# Minibinder design against nucleoside 2-deoxyribosyltransferase

The target was nucleoside 2-deoxyribosyltransferase from Actinomycetes.

Target sequence: MVTLTICGSARHRAAIHQTGRLLGDAGFVVLTPPLHRIDELTAGQPAEAKELAWKGATFAHLNRIVKADVVFIVNPDGYLGSSTTLELGYAVALGKLVGAMMPDANELARGVLFDLVLHCKEVDLAVAELTNRLSPMAGKWPRT

Starting binder sequence: HKKTLAEVEAEYDEQMRRNDSEDLKRVFRLYKAFVRNNKGLTDDERIEQLKTFMEVTRPDGGELD

Here is the predicted structure of the unmutated complex.
């Protein structure tokens, strides 16, 4: 059973959710980022509470990356953002296989860290391609 | 039946106990202590803050809706 942790900018929330559903339907264990709306959920809370909520949310997704066999970046327009860049660095430090929908549009230093670039801007096509690429690698890569 | 503060705290503590990240467990403890010690909150506000933290730290990630 392959565990996929999805990363991506909150600007792509709908694509992230659709990717998670389709990968789950394909038989993967999918861990998703929940939290493009932390500021809304914590509205009206004191600054200390907001900071602790952000710290909790951040550690929670870093831990999902720890559990991953594959980290998959949903970047249909090539955009990552600062949180996804931090998560990419963490995944690389842990030796995770990193896939992405598209090349990075803005920073060669980020794009060179992707192990697998699908070149698919549409979620349905990206999920099909990712599933095909991961299926033949059973027993070799990813090994878990 | 509307959940009490004690019932929500029990669910919160269970989510914390099932987590395998010591860093995250420490944040769970700090957040609960902050909520309990903030005398300006009603119990309903405490419940909402604990539920918010539980949602943002769900082990498998966010709701897919």
């Amino acid at each position: 059973m392959v565990t996929l942790t999805i990363c991506g900018s909150a600007r792509h929330r709908a694509a992230i959710h659709q990717t998670g559903r389709l990968l789950g339907d394909a038989g993967f264990v999918v861990l998703t980022p929940p939290l493009h709306r932390i500021d809304e959920l914590t509205a009206g809370q004191p600054a200390e509470a907001k900071e602790l909520a952000w710290k909790g949310a951040t550690f929670a997704h870093l831990n999902r990356i720890v559990k991953a066999d594959v980290v998959f970046i949903v970047n249909p327009d090539g955009y990552l953002g600062s949180s996804t860049t931090l998560e990419l660095g963490y995944a690389v430090a842990l030796g995770k296989l990193v896939g992405a929908m598209m090349p990075d549009a803005n920073e060669l230093a980020r794009g060179v860290l992707f192990d697998l670039v699908l070149h698919c801007k549409e979620v349905d096509l990206a999920v099909a391609e990712l599933t095909n690429r991961l299926s033949p690698m059973a027993g070799k890569w990813p090994r878990t | 039946h509307k959940k009490t503060l004690a019932e929500v705290e029990a669910e919160y503590d269970e989510q914390m106990r099932r987590n395998d990240s010591e860093d995250l467990k420490r944040v769970f403890r700090l957040y609960k202590a902050f909520v309990r010690n903030n005398k300006g909150l009603t119990d309903d506000e405490r419940i909402e803050q604990l539920k918010t933290f539980m949602e943002v730290t769900r082990p498998d990630g966010g709701e897919l809706d």

Every structure and outcome here was predicted by computation, and nothing was measured in a lab.

## F34N, F53W and R58E

With F34N, F53W and R58E, predicted binding weakened sharply against the starting design, which remained the baseline. Binder F34 had rested on target P46, E48 and A49, binder F53 on target A53 and G56, and the backbone of binder R58 had hydrogen-bonded to target R64. The candidate could not be placed reliably on the target. Removing one aromatic ring and enlarging another may have spoiled the fit, though the charge reversal could also have contributed.

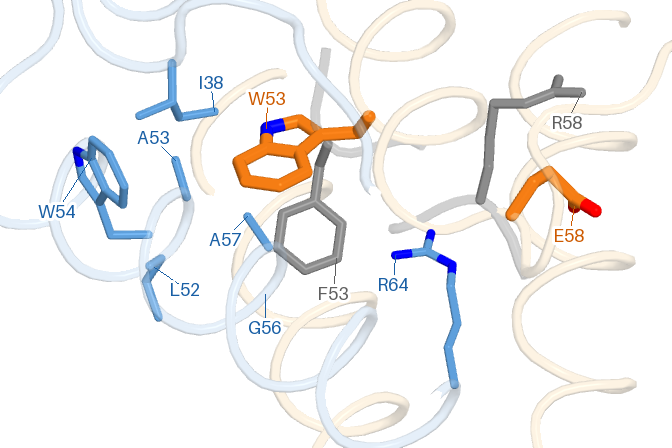
F53W and R58E near target A53, G56 and R64, with old side chains in gray, new ones in orange and target residues in blue. The close-ups each come from a single predicted structure, whose polar contacts are dashed; the text follows the consensus of the predictions, so the two can differ.

## Q49R

In terms of predicted binding, Q49R was neither a gain nor a loss, and it was not kept. At this site in the binder's third helix, arginine lay against target Q45 just as glutamine had, and its positive charge found no new partner.

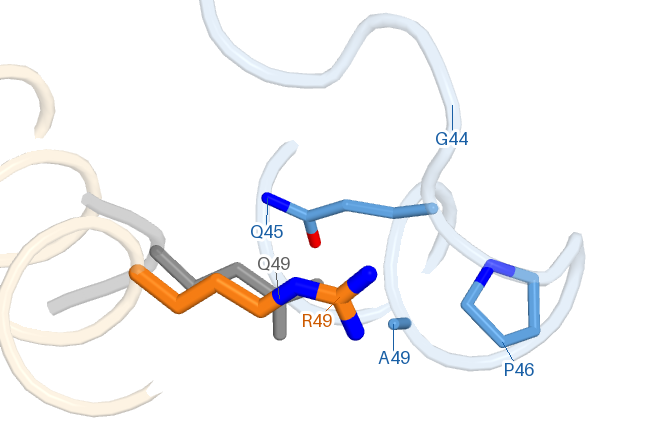
Q49R beside target G44, Q45, P46 and A49.

## D20F, V27A and D60N

The set D20F, V27A and D60N fell far short of the baseline in predicted binding and was discarded. Binder loop residue D20 had formed a hydrogen bond to target N63 and a salt bridge to K67, neither of which a phenylalanine side chain can make. Binder V27 had nestled among target L52, K55, G56 and F59, while binder D60 paired backbone to backbone with target T32. No dependable complex emerged to show which change mattered most.

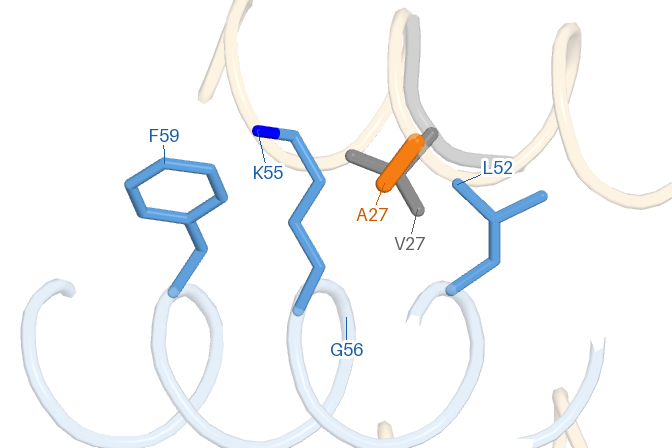
V27A among target L52, K55, G56 and F59.

## L30Y, Q49E and E55D

When L30Y, Q49E and E55D went into the binder, expected affinity fell steeply, so the baseline stood. Binder L30 had leaned on target L52 and binder Q49 on target Q45, while binder E55 only grazed target L41. The candidate's placement was uncertain. A bulkier ring at 30 or a new negative charge at 49 might have been unfavorable, but neither was tested alone.

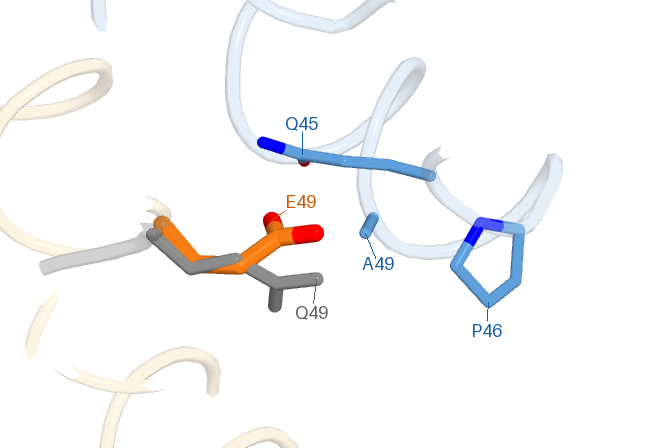
Q49E near target Q45, P46 and A49, with the candidate overlaid on the baseline's pose.

## Q49I and G62Y

With Q49I and G62Y, modelled binding held steady, and neither change was retained. Binder I49 still touched target Q45 and also reached A49. Binder Y62 kept glycine's backbone hydrogen bond to target T32 and added contact with L35. Gains and losses elsewhere may have cancelled out: target Q45, for example, traded its hydrogen bond with binder Y31 for one with binder T52, while binder V27 lost contact with target L52 and G56.

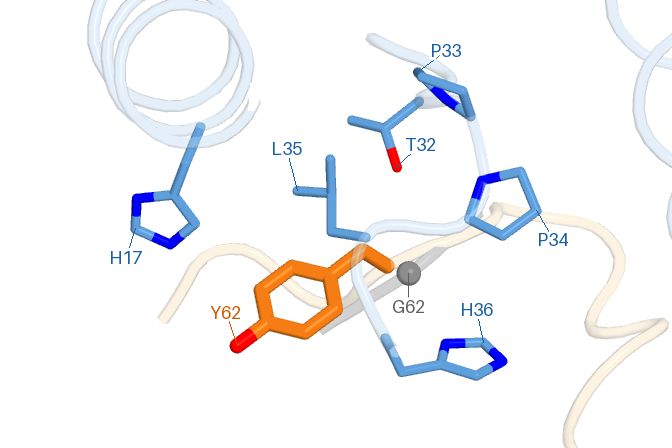
G62Y beside target H17 and the loop from T32 to H36.

## Q49I, V56I and P59E

For predicted binding, Q49I, V56I and P59E together were a step backward, and the candidate was dropped. Binder I49 stayed against target Q45, binder I56 added target L41 to valine's contacts with I38 and A57, and binder E59 gained a salt bridge to target K67. However, binder D60 and G62 both lost their backbone hydrogen bonds to target T32. Proline restricts backbone shape, so its removal may have loosened this loop, although the combined changes left that unproven.

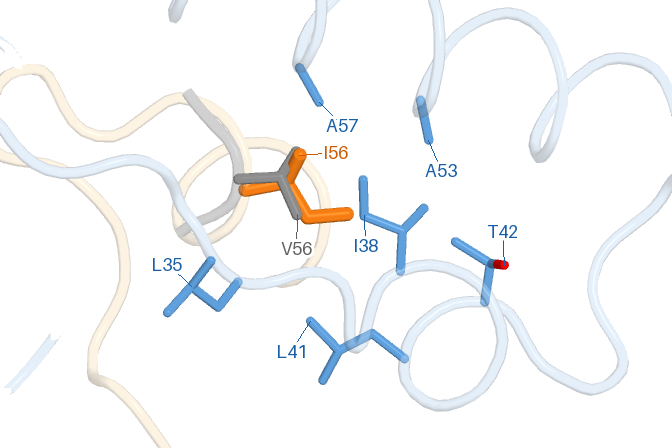
V56I among target L35, I38, L41, A53 and A57.

## D60S and D65L

The pair D60S and D65L roughly matched the baseline in computed binding and was not carried forward. Binder S60 preserved the hydrogen bond to target T32, as suits an interaction made entirely by backbone atoms. At the binder's C-terminus, L65 reached target G20 and R21, where aspartate had made no lasting contact. Neighboring binder L64 lost touch with target T32, perhaps offsetting that addition.

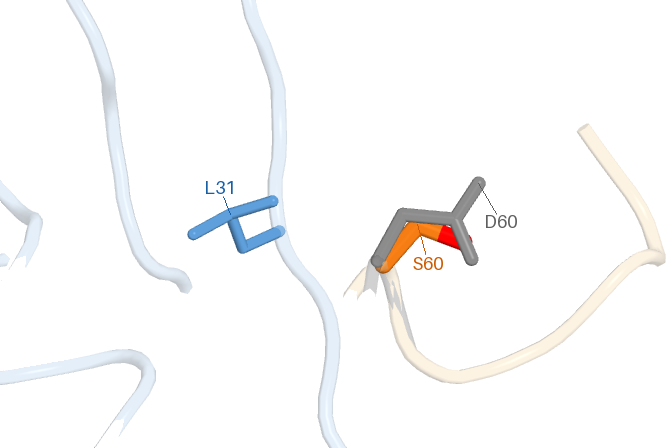
D60S next to target L31.

## F53Y

Putting F53Y into the binder made predicted affinity plunge, and phenylalanine was retained. Its ring had extended from the third helix onto target A53 and G56, small residues that let a neighboring helix approach closely. Tyrosine adds only a hydroxyl, yet no trustworthy bound arrangement was found. The site probably lacked either the room or a hydrogen-bond partner for that group.

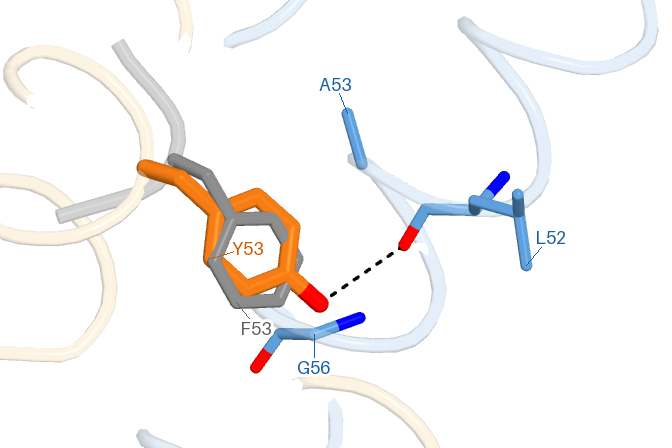
F53Y facing target L52, A53 and G56.

## Y31Q and E55D

With Y31Q and E55D, predicted binding stayed about level, leaving the baseline unchanged. In the binder's second helix, Y31 had hydrogen-bonded to target Q45 and covered A49 and L52. Glutamine bonded to the backbone of target L52 instead, which may have partly compensated for the missing ring. Binder position 55 remained marginal, brushing target H36 in place of L41.

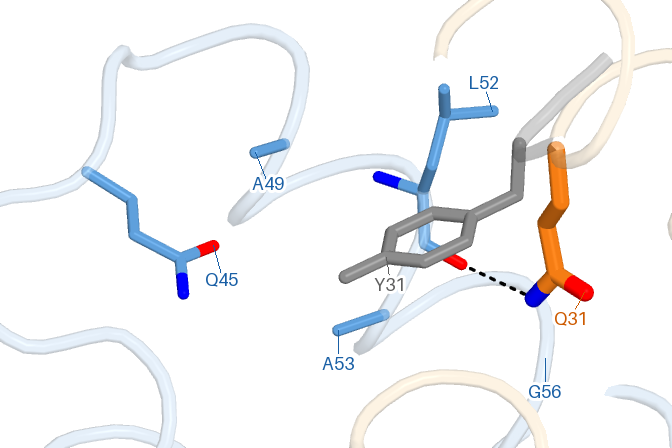
Y31Q near target Q45, A49, L52 and A53.

## Y31R and E55V

In terms of modelled binding, Y31R with E55V was a large step backward and was rejected. The binder tyrosine that had covered target A49 and L52 became a flexible, charged residue, plausibly a poor match for that nonpolar patch. Binder E55 had hardly met target L41, but valine is less favorable in a helix and could also have hurt. Without a reliable complex, both explanations remained tentative.

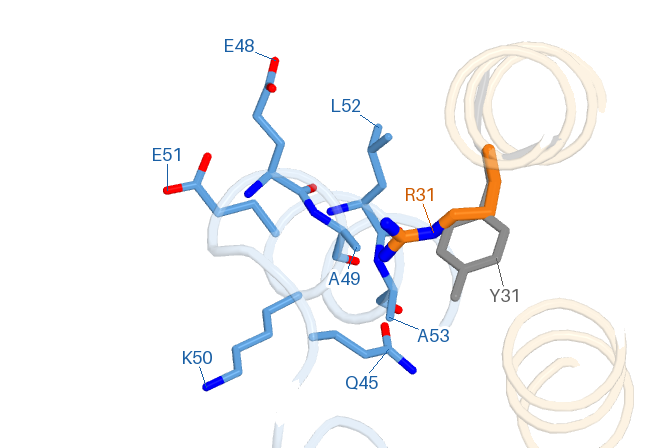
Y31R near target Q45, A49 and L52, with the candidate superimposed on the baseline's pose.

## L64I

The L64I candidate ranked about even with the baseline in predicted binding and was not adopted. Leucine in the binder's tail had lain against target G20 and T32, whereas isoleucine only skimmed target H17. Giving up that packing cost little, suggesting that this side chain was a minor contributor.

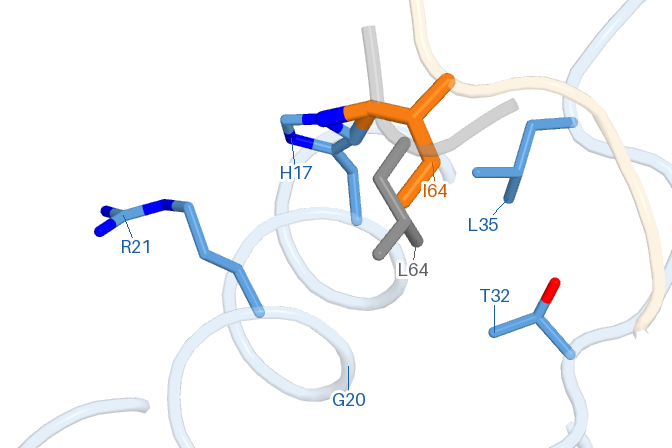
L64I near target H17, G20 and T32.

## V27S

When V27S was introduced, computed affinity fell, so valine stayed. From the binder's second helix it had filled the space among target L52, K55, G56 and F59. The smaller, polar serine made only glancing contact with the last three, and the hydrogen bonds from binder D20 to target N63 and binder Y31 to target Q45 also disappeared. This patch appeared to need nonpolar bulk.

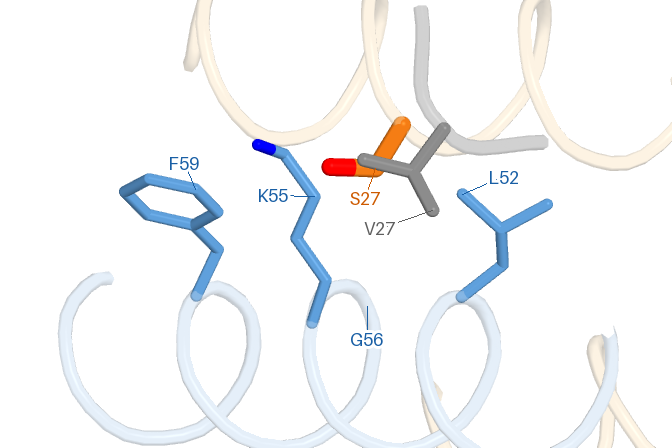
V27S facing target L52, K55, G56 and F59.

## L24F

With L24F, predicted binding weakened, and the change was set aside. Phenylalanine met the same target residues as leucine, namely G56, F59 and A60. Nearby, however, binder D20 and S21 lost their contacts with target N63, and binder V27 no longer reached target G56. The larger, stiffer ring may have propped this end of the second helix away from the target.

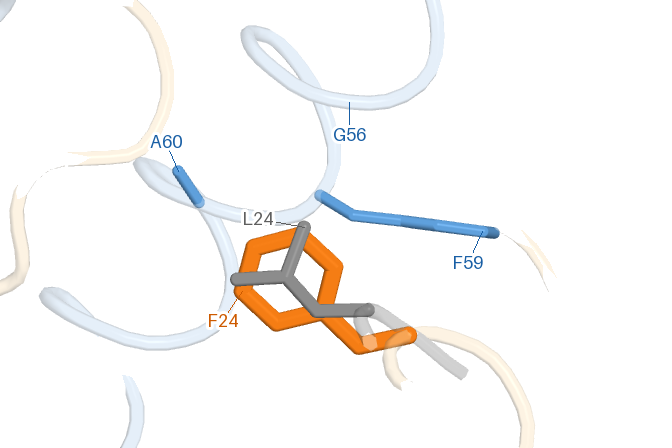
L24F against target G56, F59 and A60.

## V56I

In terms of predicted binding, V56I alone was an improvement, and it became the new baseline. This third-helix residue kept its contacts with target I38 and A57 and added A53, although binder L24 lost contact with target F59. Isoleucine retains valine's branching and adds a carbon, which probably filled the hydrophobic space better. The result suggested that the earlier setback involving V56I arose from adding Q49I, P59E or both.

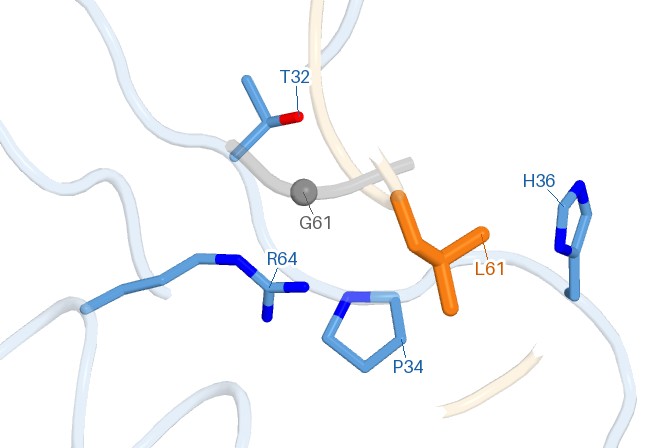
G61L, the change that accompanied F53V in the next section, near target T32, P34, H36 and R64.

## F53V and G61L

The pair F53V and G61L, tried just before V56I and so compared with the starting design, badly underperformed it in modelled binding and was not kept. Binder F53 had covered target A53 and G56, while binder G61 lay just within reach of target T32 and R64. No credible complex was predicted. Valine may have been too short to replace the ring, or leucine may have disturbed a loop shape that needed glycine.

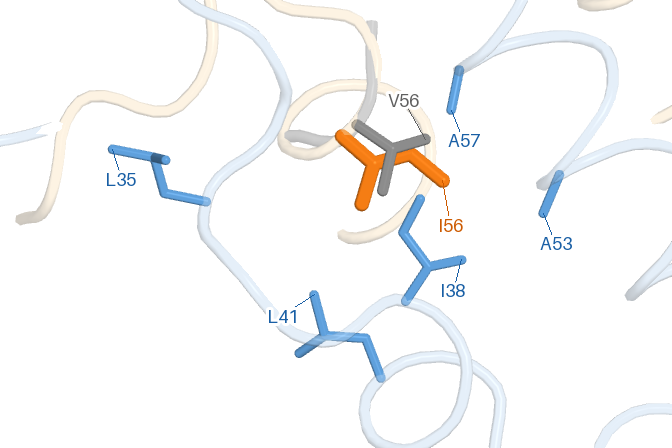
V56I, from the preceding section, among target L35, I38, L41, A53 and A57.

## K32L and E55R

When K32L and E55R were added to the V56I baseline, expected affinity rose, and both were carried forward. Binder E55 had by then rested against target H36, and arginine kept that contact while adding a hydrogen bond. Binder L24 regained target F59, though binder I56 lost target A53. The new bond was a plausible source of the gain, but K32L, which made no lasting target contact before or after, could have helped through the binder's own fold.

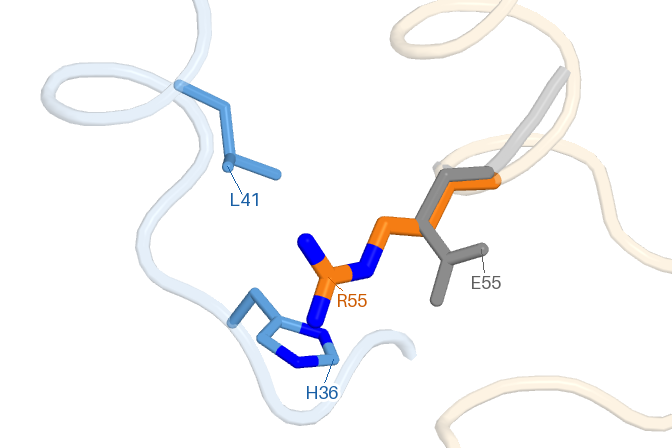
E55R beside target H36 and L41.

## Y31W, E45D and Q49L

With Y31W, E45D and Q49L, predicted binding improved, and all three joined the baseline. Binder W31 gave up tyrosine's hydrogen bond to target Q45 but spread over A53 as well as A49 and L52. Binder L49 stayed against target Q45, and binder position 45 remained out of steady contact. Broader nonpolar coverage may have outweighed the lost bond, though no single change could be credited.

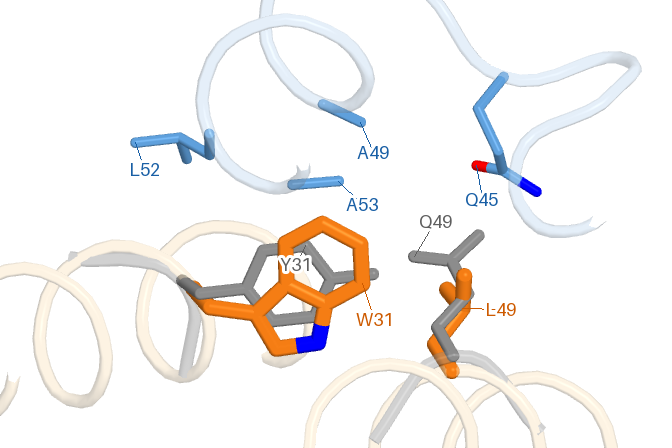
Y31W and Q49L near target Q45, A49, L52 and A53.

## Final design

The last candidate was the best overall, with far better predicted binding than the start and a confidently modelled interface. It carried Y31W, K32L, E45D, Q49L, E55R and V56I.

Final sequence: HKKTLAEVEAEYDEQMRRNDSEDLKRVFRLWLAFVRNNKGLTDDDRIELLKTFMRITRPDGGELD

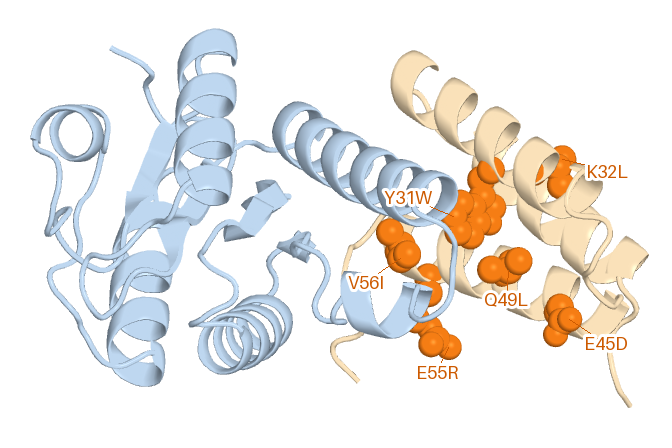
The final complex, with the target in pale blue, the binder in pale orange and the changed side chains as orange spheres.

## What the predictions favored

The predictions favored closely fitted nonpolar side chains along the target helix from A49 to A60. In the binder, that meant leucine at 24, valine at 27, phenylalanine at 53 and isoleucine at 56, which also reached target I38 and L41. Tryptophan at 31, leucine at 49 and arginine at 55 were favored within combinations.

Polar contacts bordered this core. Binder D20 hydrogen-bonded to target N63, and the backbone of binder residues 58 to 62 engaged target R64, T32 and P33. Binder positions 60, 62, 64 and 65 tolerated the side chains tried.

The single changes to avoid were a bulky ring at binder position 24, a small polar residue at 27 and, above all, an added hydroxyl at 53. Arginine at 31 and replacing binder P59 or G61 also looked risky, though each was tested only alongside other changes.